# Engineering a minibinder against an Actinoplanes DUF4360 protein

The target was a DUF4360 domain-containing protein from Actinoplanes, represented by this sequence: MLHTVATGTALLASLAATAVVPSSSLASAPPPGKVTVTVVSANGSGCPAGTTGVSASARGASFKVTYRAFTASAGGGASALDFRKNCQLALSVSARKGWTWAISRIASTGSATLRSGASATQVTSFYWAGDSRTGRVSQAFTGPLSGPWQRVKKVATRDLIYQPCGQRRNLNVNIELRVRSGAAGGRNVLTLDSTSGSTFSLVWRRC

The starting design was an 80-residue minibinder: SEVKGVIITYKGTSPLLRDIKDNPDAVFAAFKQFQADNPGKYANDVLAFNAFLIEKKGLTEDDIELIGMDADDNILLKLQ

Folding the sequences together gives this model.
């Protein structure tokens, strides 16, 4: 009985399904050119001075934020102030003239101890300076959860928020962690990872 | 320490993802073989399991909402 052949079939099916791009798609690949992302400011209980890093991928497909101190906790002798932590980032993004972009996906990694009955949330909101539209991705965690974790959230196409054309604007990003303990007792913790952090995938379009 | 099982949640209609959701013991057995074939390659079991799903089960990162661990050393997988 055996069949390692199943692996070959699965590979072919997934490649074939994703390799055919409709000719009408306009947001399928980033434009050629260098994209730089730098931190203008980072403030909050989840990102004390000097603890965040930002780097962009070549050709502008994504940027990554890392956190060396972003932990929220509740219960089991945790400080009453630690149940909610946030990091407000202002990012300067430079990109090829005549193009704009939006965040299309947020992938985060971290660790957790959430006992049965405990819960947590990660809420990421983002907006262009001077623009009233706000993007928001909310991710709930329900105990039991213990150890490493990875989450991915997509922004629906209709909810994409592109930088207004003709003006270079900072991207503001707020990341909030909240932890709520349950009846079981003990310390509950949610931490964003210091190495992998959060990856923000981008989609591009012409102005 | 050592992963003891997989618990899979999926509420959608993709046949590939439903097959994975409906066969957690087979998924777990294949993952243990993947770990044996890749000793020391991944920093933790969640990263290893993510790689396993993509390389051996044909998933993309967009198919995966959450990979985590429970207190009994089961991998928790939520598909989307």
């Amino acid at each position: 009985m055996l069949h390692t052949v199943a692996t070959g079939t699965a590979l072919l099916a997934s490649l074939a399904a994703t390799a055919v791009v409709p000719s009408s798609s306009l947001a399928s690949a980033p434009p050629p050119g260098k994209v730089t992302v730098t931190v203008v400011s980072a403030n909050g209980s989840g990102c004390p001075a000097g603890t965040t890093g930002v780097s962009a991928s070549a050709r502008g497909a994504s940027f990554k934020v890392t956190y060396r101190a972003f932990t929220a906790s509740a219960g089991g002798g945790a400080s009453a102030l630690d149940f909610r932590k946030n990091c407000q980032l202002a990012l300067s993004v430079s990109a090829r003239k005549g193009w704009t972009w939006a965040i299309s996906r947020i992938a985060s990694t971290g660790s957790a101890t959430l006992r049965s009955g405990a819960s947590a949330t990660q809420v990421t909101s983002f907006y262009w300076a001077g623009d009233s539209r706000t993007g928001r991705v909310s991710q709930a965690f329900t105990g039991p959860l213990s150890g490493p974790w990875q989450r991915v959230k997509k922004v629906a196409t209709r909810d994409l928020i592109y930088q207004p054309c003709g003006q270079r604007r900072n991207l503001n990003v707020n990341i909030e962690l909240r932890v709520r303990s349950g009846a079981a007792g003990g310390r509950n913790v949610l931490t964003l990872d210091s190495t992998s952090g959060s990856t923000f995938s981008l989609v591009w379009r012409r102005c | 320490s050592e992963v003891k099982g997989v618990i899979i949640t999926y509420k959608g209609t993709s046949p590939l993802l439903r097959d994975i959701k409906d066969n957690p013991d087979a998924v777990f057995a294949a993952f243990k073989q993947f770990q044996a074939d890749n000793p020391g390659k991944y920093a933790n079991d969640v990263l290893a399991f993510n790689a396993f799903l993509i390389e051996k089960k044909g998933l993309t990162e967009d198919d995966i909402e959450l990979i985590g661990m429970d207190a009994d050393d089961n991998i928790l997988l939520k598909l989307q």

The site lay mainly on the target's strands. The binder's second strand ran alongside one of them, with binder Glu65, Ile67 and Met69 making backbone hydrogen bonds to target Val152, Gln150 and Ser146, respectively. The binder's third helix rested against target Pro148, Trp149 and Gln150, while acidic binder side chains formed salt bridges with target Arg105 and Arg151.

All structures and outcomes described here were computed, and remain predictions untested by experiment.

## The paired strand and the helix beside it

Changing binder glutamate 65 to leucine was likely a large setback relative to the starting design. Besides pairing with the backbone of target Val152, Glu65 had formed a salt bridge with target Arg151. The mutant could not be placed reliably on the target, plausibly because leucine offered no charge to complement the arginine.

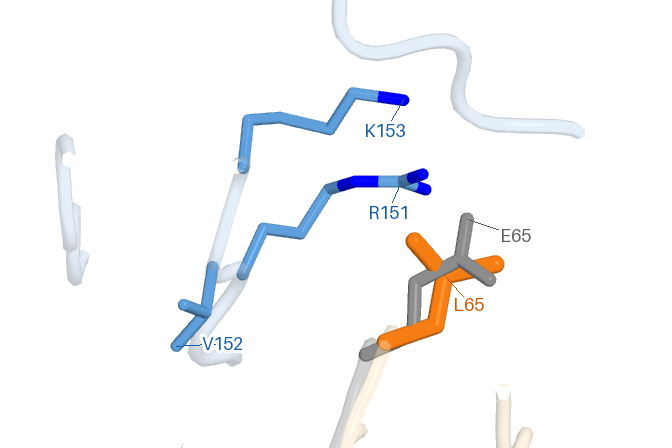
Glutamate 65 to leucine, with the old side chain in gray, the new one in orange, and target Arg151, Val152 and Lys153 in blue. Dashes in these pictures mark polar contacts in a single prediction; only those that persist from model to model count as bonds in the text.

Predicted affinity fell sharply when aspartate 70, in the second strand, was changed to glycine. Asp70 had only grazed target Pro144 and Ser146, so its contacts did not explain why the mutant lacked a well-defined binding position. The flexibility of glycine may have loosened the strand.

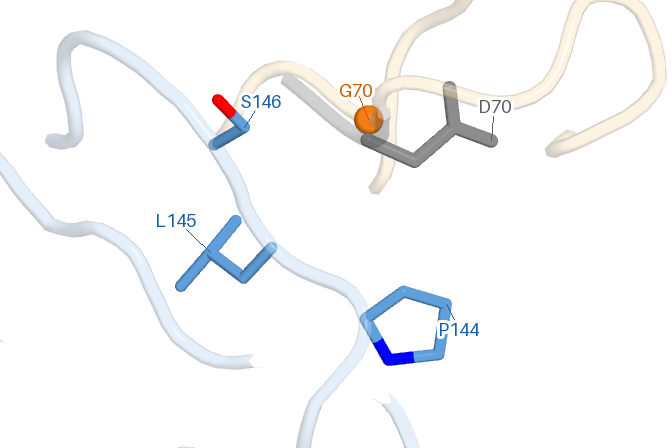
Aspartate 70 to glycine, near target Pro144, Leu145 and Ser146.

The computed effect of changing isoleucine 67 to leucine together with methionine 69 to glutamine was strongly negative. Both original residues had paired with the target's backbone, and Met69 had also lain against target Pro148. No dependable complex emerged. Leucine's weaker preference for strands or glutamine's polarity could have been responsible, but neither change was tested alone.

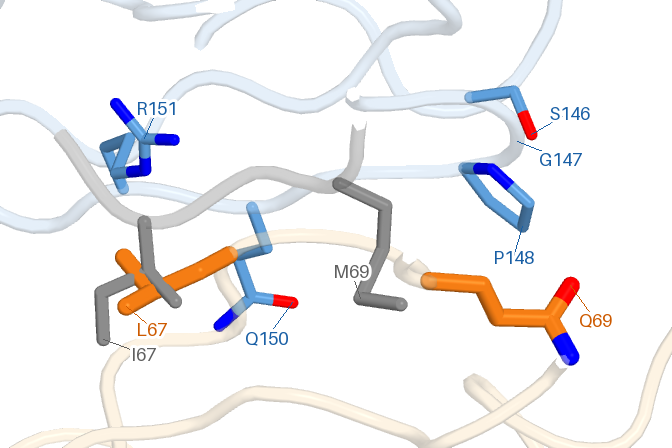
Isoleucine 67 to leucine and methionine 69 to glutamine, opposite target Ser146, Pro148 and Gln150.

With asparagine 50 changed to leucine, the binder was predicted to engage the target far less tightly than the best design so far, still the starting sequence. From the third helix, Asn50 had leaned on target Gln150 and hydrogen-bonded to it. Leucine, similar in size but nonpolar, could not supply that bond, which may have contributed to the mutant's uncertain placement.

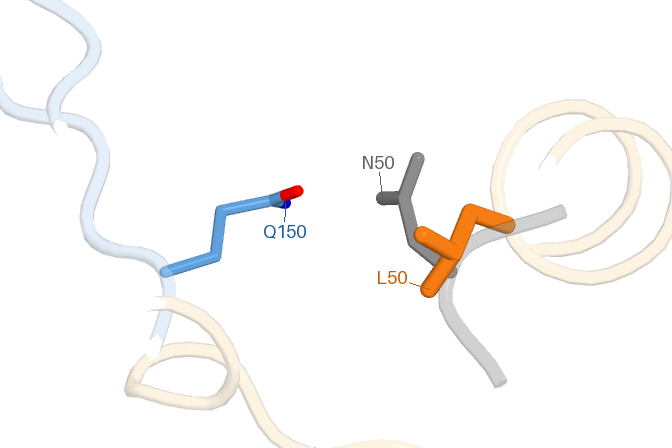
Asparagine 50 to leucine, overlaid on the earlier design's pose beside target Gln150.

The modelled outcome of changing glutamate 65 to tyrosine was a large loss of binding. Like leucine, tyrosine removed the charge that had paired with target Arg151, and no convincing bound arrangement remained. An aromatic ring and a hydroxyl were apparently no substitute for a carboxylate.

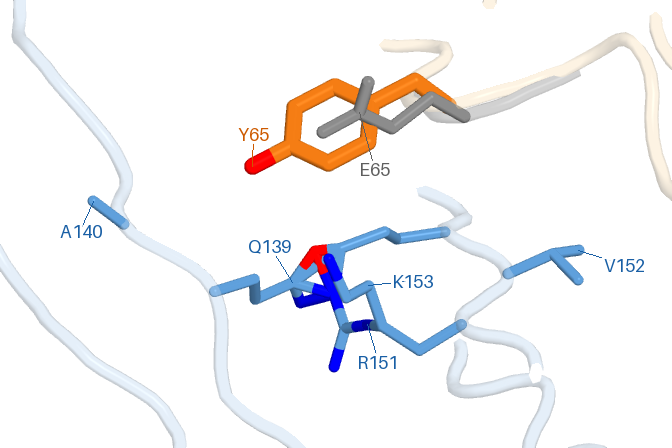
Glutamate 65 to tyrosine, with target Gln139, Arg151 and Val152.

For isoleucine 67 to tyrosine, the prediction was much weaker binding. Ile67 had bonded to target Gln150 through its backbone, which tyrosine could in principle also do, yet the mutant's position was unresolved. The contacts gave no explanation, although isoleucine, branched at its beta carbon, may have helped hold the strand in shape.

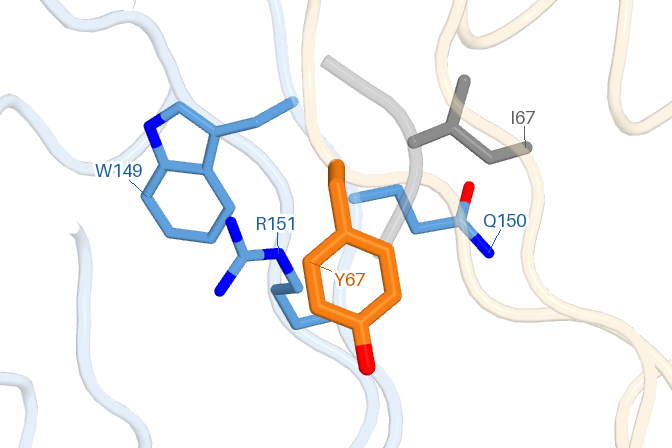
Isoleucine 67 to tyrosine, opposite target Trp149, Gln150 and Arg151.

## A loop outside the main contacts

Changing glycine 58 to threonine was likely a setback, though a milder one than those before it. This loop residue had made no lasting contact with the target, but the mutant could not be positioned with confidence. Perhaps the loop needed a backbone conformation that glycine adopts more easily than threonine.

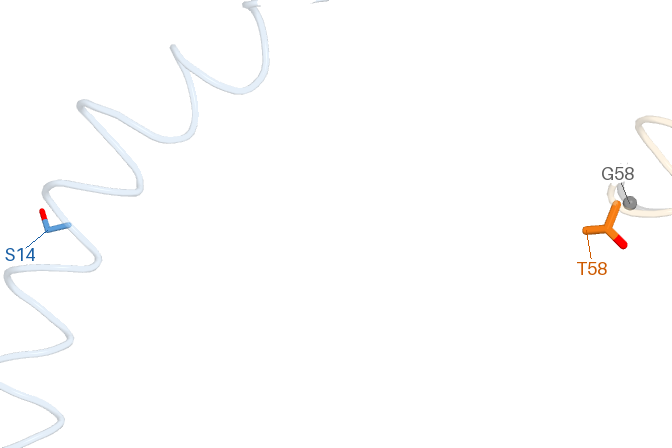
Glycine 58 to threonine, shown with target Ser14.

## Around target Gln150 and Arg151

Computed affinity dropped steeply after asparagine 50 was changed to threonine. The hydrogen bond and packing with target Gln150 gave way to an ill-defined complex. Polarity alone seemed insufficient, perhaps because threonine has a shorter reach and a branched shape that sits poorly in helices.

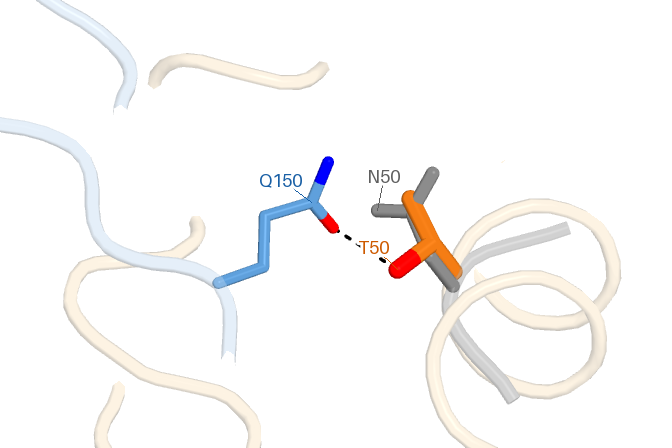
Asparagine 50 to threonine, beside target Gln150.

The predicted effect of changing leucine 66 to isoleucine was severely negative. Leu66, in the second strand, had rested against target Arg151, whereas the mutant found no reliable fit. Since these side chains are isomers, the result suggested that shape mattered here, with branching next to the backbone poorly tolerated.

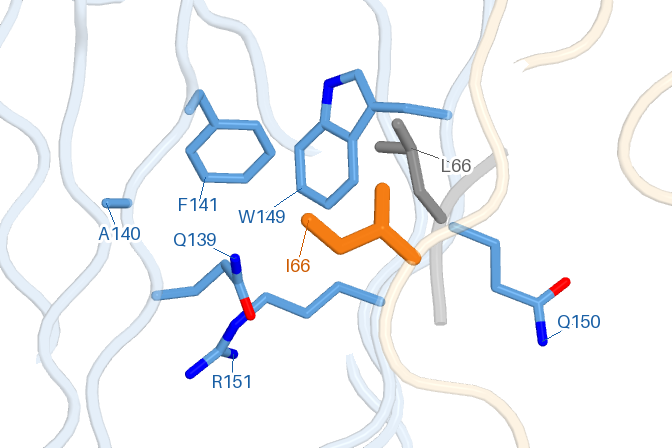
Leucine 66 to isoleucine, among target Phe141, Trp149 and Arg151.

With glutamate 65 changed to aspartate, the binder was expected to hold the target more tightly than the starting design did. Asp65 kept both the salt bridge to target Arg151 and the backbone bond to target Val152. The contacts therefore did not explain the gain, though a shorter side chain may have given up less freedom on binding. This mutant became the best design so far, and Asp65 was carried forward.

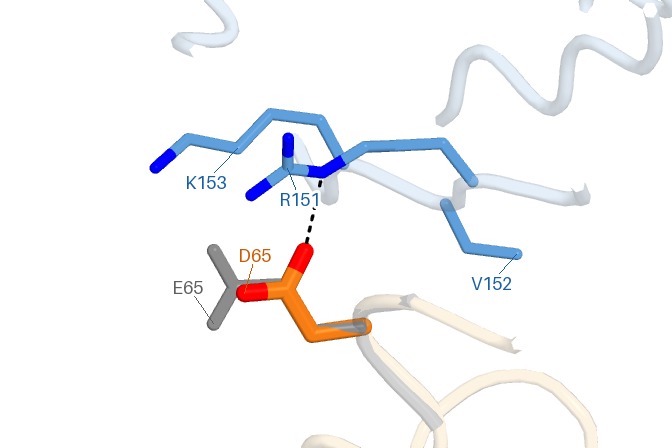
Glutamate 65 to aspartate, with target Arg151, Val152 and Lys153.

Changing asparagine 50 to glutamate along with aspartate 65 to tyrosine brought a large predicted loss of binding. The changes replaced the partners of target Gln150 and Arg151, leaving no trustworthy arrangement of the chains. Tyrosine 65 had already been damaging alone, so the part played by Glu50 could not be judged.

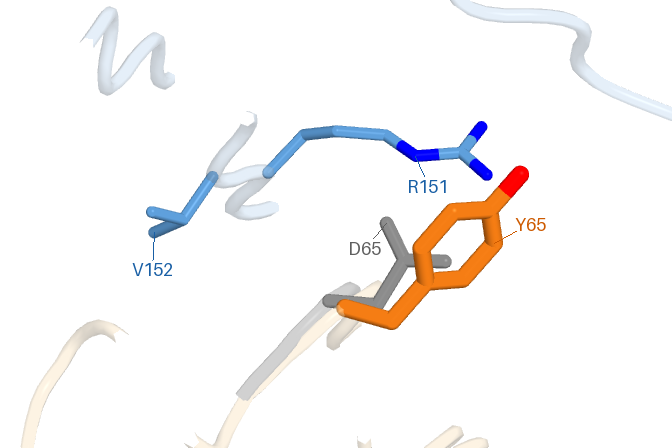
Aspartate 65 to tyrosine, overlaid on the earlier design's pose near target Arg151 and Val152.

For asparagine 50 to arginine, computed binding was weaker than in the best design so far. Arg50 still touched target Gln150 and hydrogen-bonded to it, so no missing contact accounted for the decline. Arginine's length, flexibility or charge may have made the same interaction more costly.

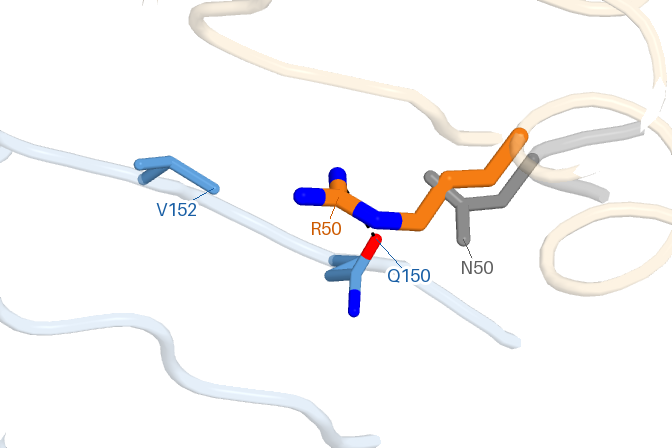
Asparagine 50 to arginine, near target Gln150 and Val152.

## The helices and the loop facing target Arg105

Changing alanine 36 to lysine together with glutamate 61 to glutamine was likely an improvement. Position 36, in the second helix, had no persistent target contact before or after. In the loop, Glu61 had formed a salt bridge with target Arg105, whereas Gln61 nestled against both Arg105 and Val152 of the target. Binder Asp62 still paired with that arginine, which may have made the charge at 61 dispensable. The gain could not be assigned to either change alone, and both joined Asp65 in the best design so far.

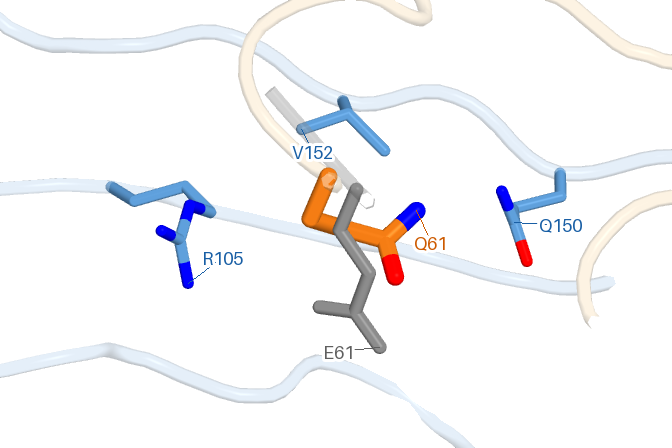
Glutamate 61 to glutamine, with target Arg105, Gln150 and Val152.

When asparagine 50 was changed to arginine in this new background, predicted affinity decreased greatly. Arg50 again preserved the interactions with target Gln150, but binder Gln61 lost its contact with target Val152. The long side chain may have disturbed the loop's fit.

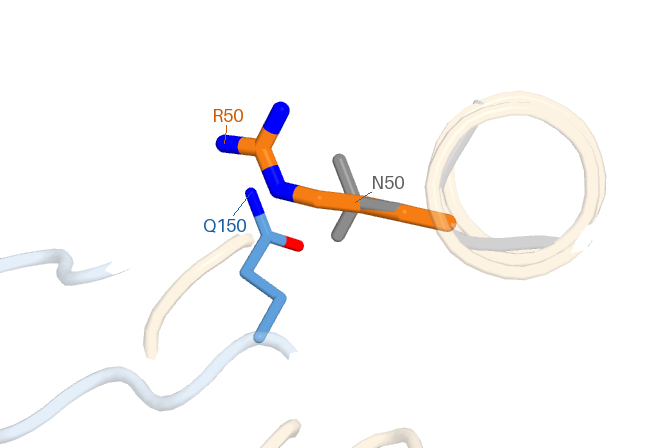
Asparagine 50 to arginine, beside target Gln150.

## The nonpolar surface along the paired strand

The modelled effect of changing leucine 66 to phenylalanine was positive. Where leucine had met only target Arg151, the ring also reached target Phe141, Leu145 and Trp149. Covering this aromatic and aliphatic patch probably outweighed the accompanying loss of a hydrogen bond from binder Gln80 to the backbone of target Val152. Phe66 was kept in the best design so far.

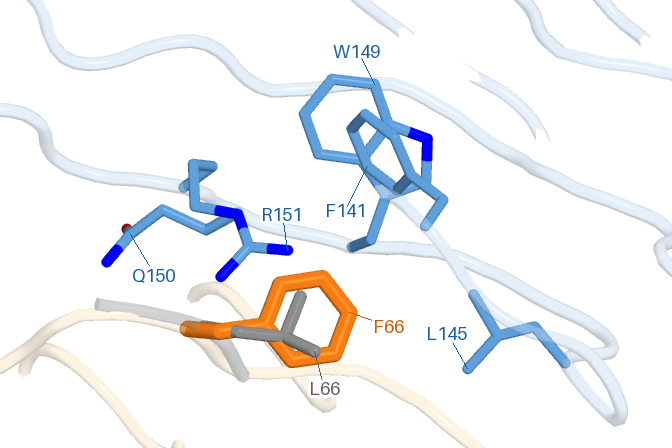
Leucine 66 to phenylalanine, among target Phe141, Leu145, Trp149 and Arg151.

With methionine 69 changed to phenylalanine, the binder was predicted to bind about as tightly as the best design so far. Phe69 retained the backbone bond to target Ser146 and the contact with target Pro148, suggesting that either nonpolar side chain could serve. Binder Gln80 regained its bond to target Val152, without evident net benefit. The change was not carried forward.

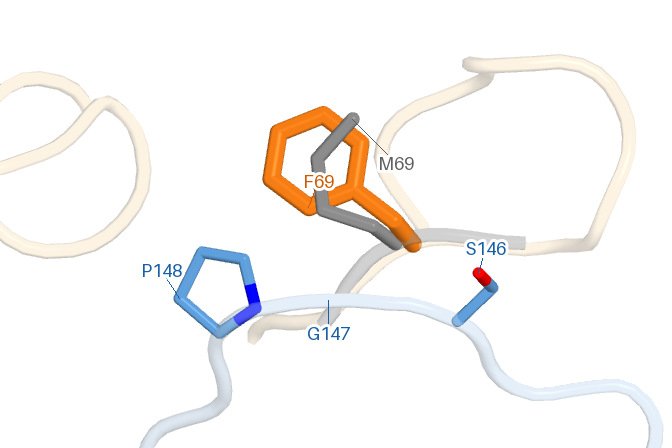
Methionine 69 to phenylalanine, opposite target Ser146, Gly147 and Pro148.

## The whole interface

The best design overall combined alanine 36 to lysine, glutamate 61 to glutamine, glutamate 65 to aspartate and leucine 66 to phenylalanine. Its interface was modelled with confidence, and its predicted binding was far better than that of the starting design.

Its sequence was: SEVKGVIITYKGTSPLLRDIKDNPDAVFAAFKQFQKDNPGKYANDVLAFNAFLIEKKGLTQDDIDFIGMDADDNILLKLQ

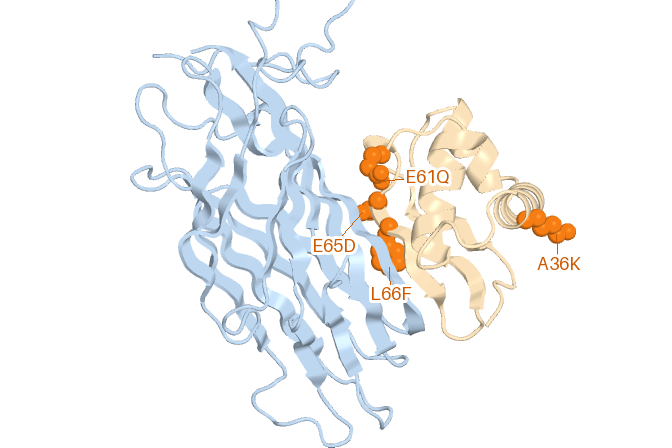
The final complex, with the target in pale blue, the binder in pale orange, and side chains that differ from the start as orange spheres.

The predictions favored a binder that paired a strand with the target's backbone at Ser146, Gln150 and Val152. Along that strand they preferred an acid at 65, aspartate over glutamate, facing target Arg151, and phenylalanine at 66 to cover target Phe141, Leu145 and Trp149. They also favored keeping Ile67 and Asp70, with methionine or phenylalanine at 69 against target Pro148. Beside the strand, the small amide of Asn50 was the best partner tried for target Gln150. Neutral Gln61 was favored in company with Lys36, while binder Asn44, Val46 and Asp62 supplied contacts whose importance was never tested.

The predictions argued against uncharged residues at 65, isoleucine at 66, tyrosine at 67, glycine at 70, threonine in place of Gly58, and leucine, threonine or arginine at 50.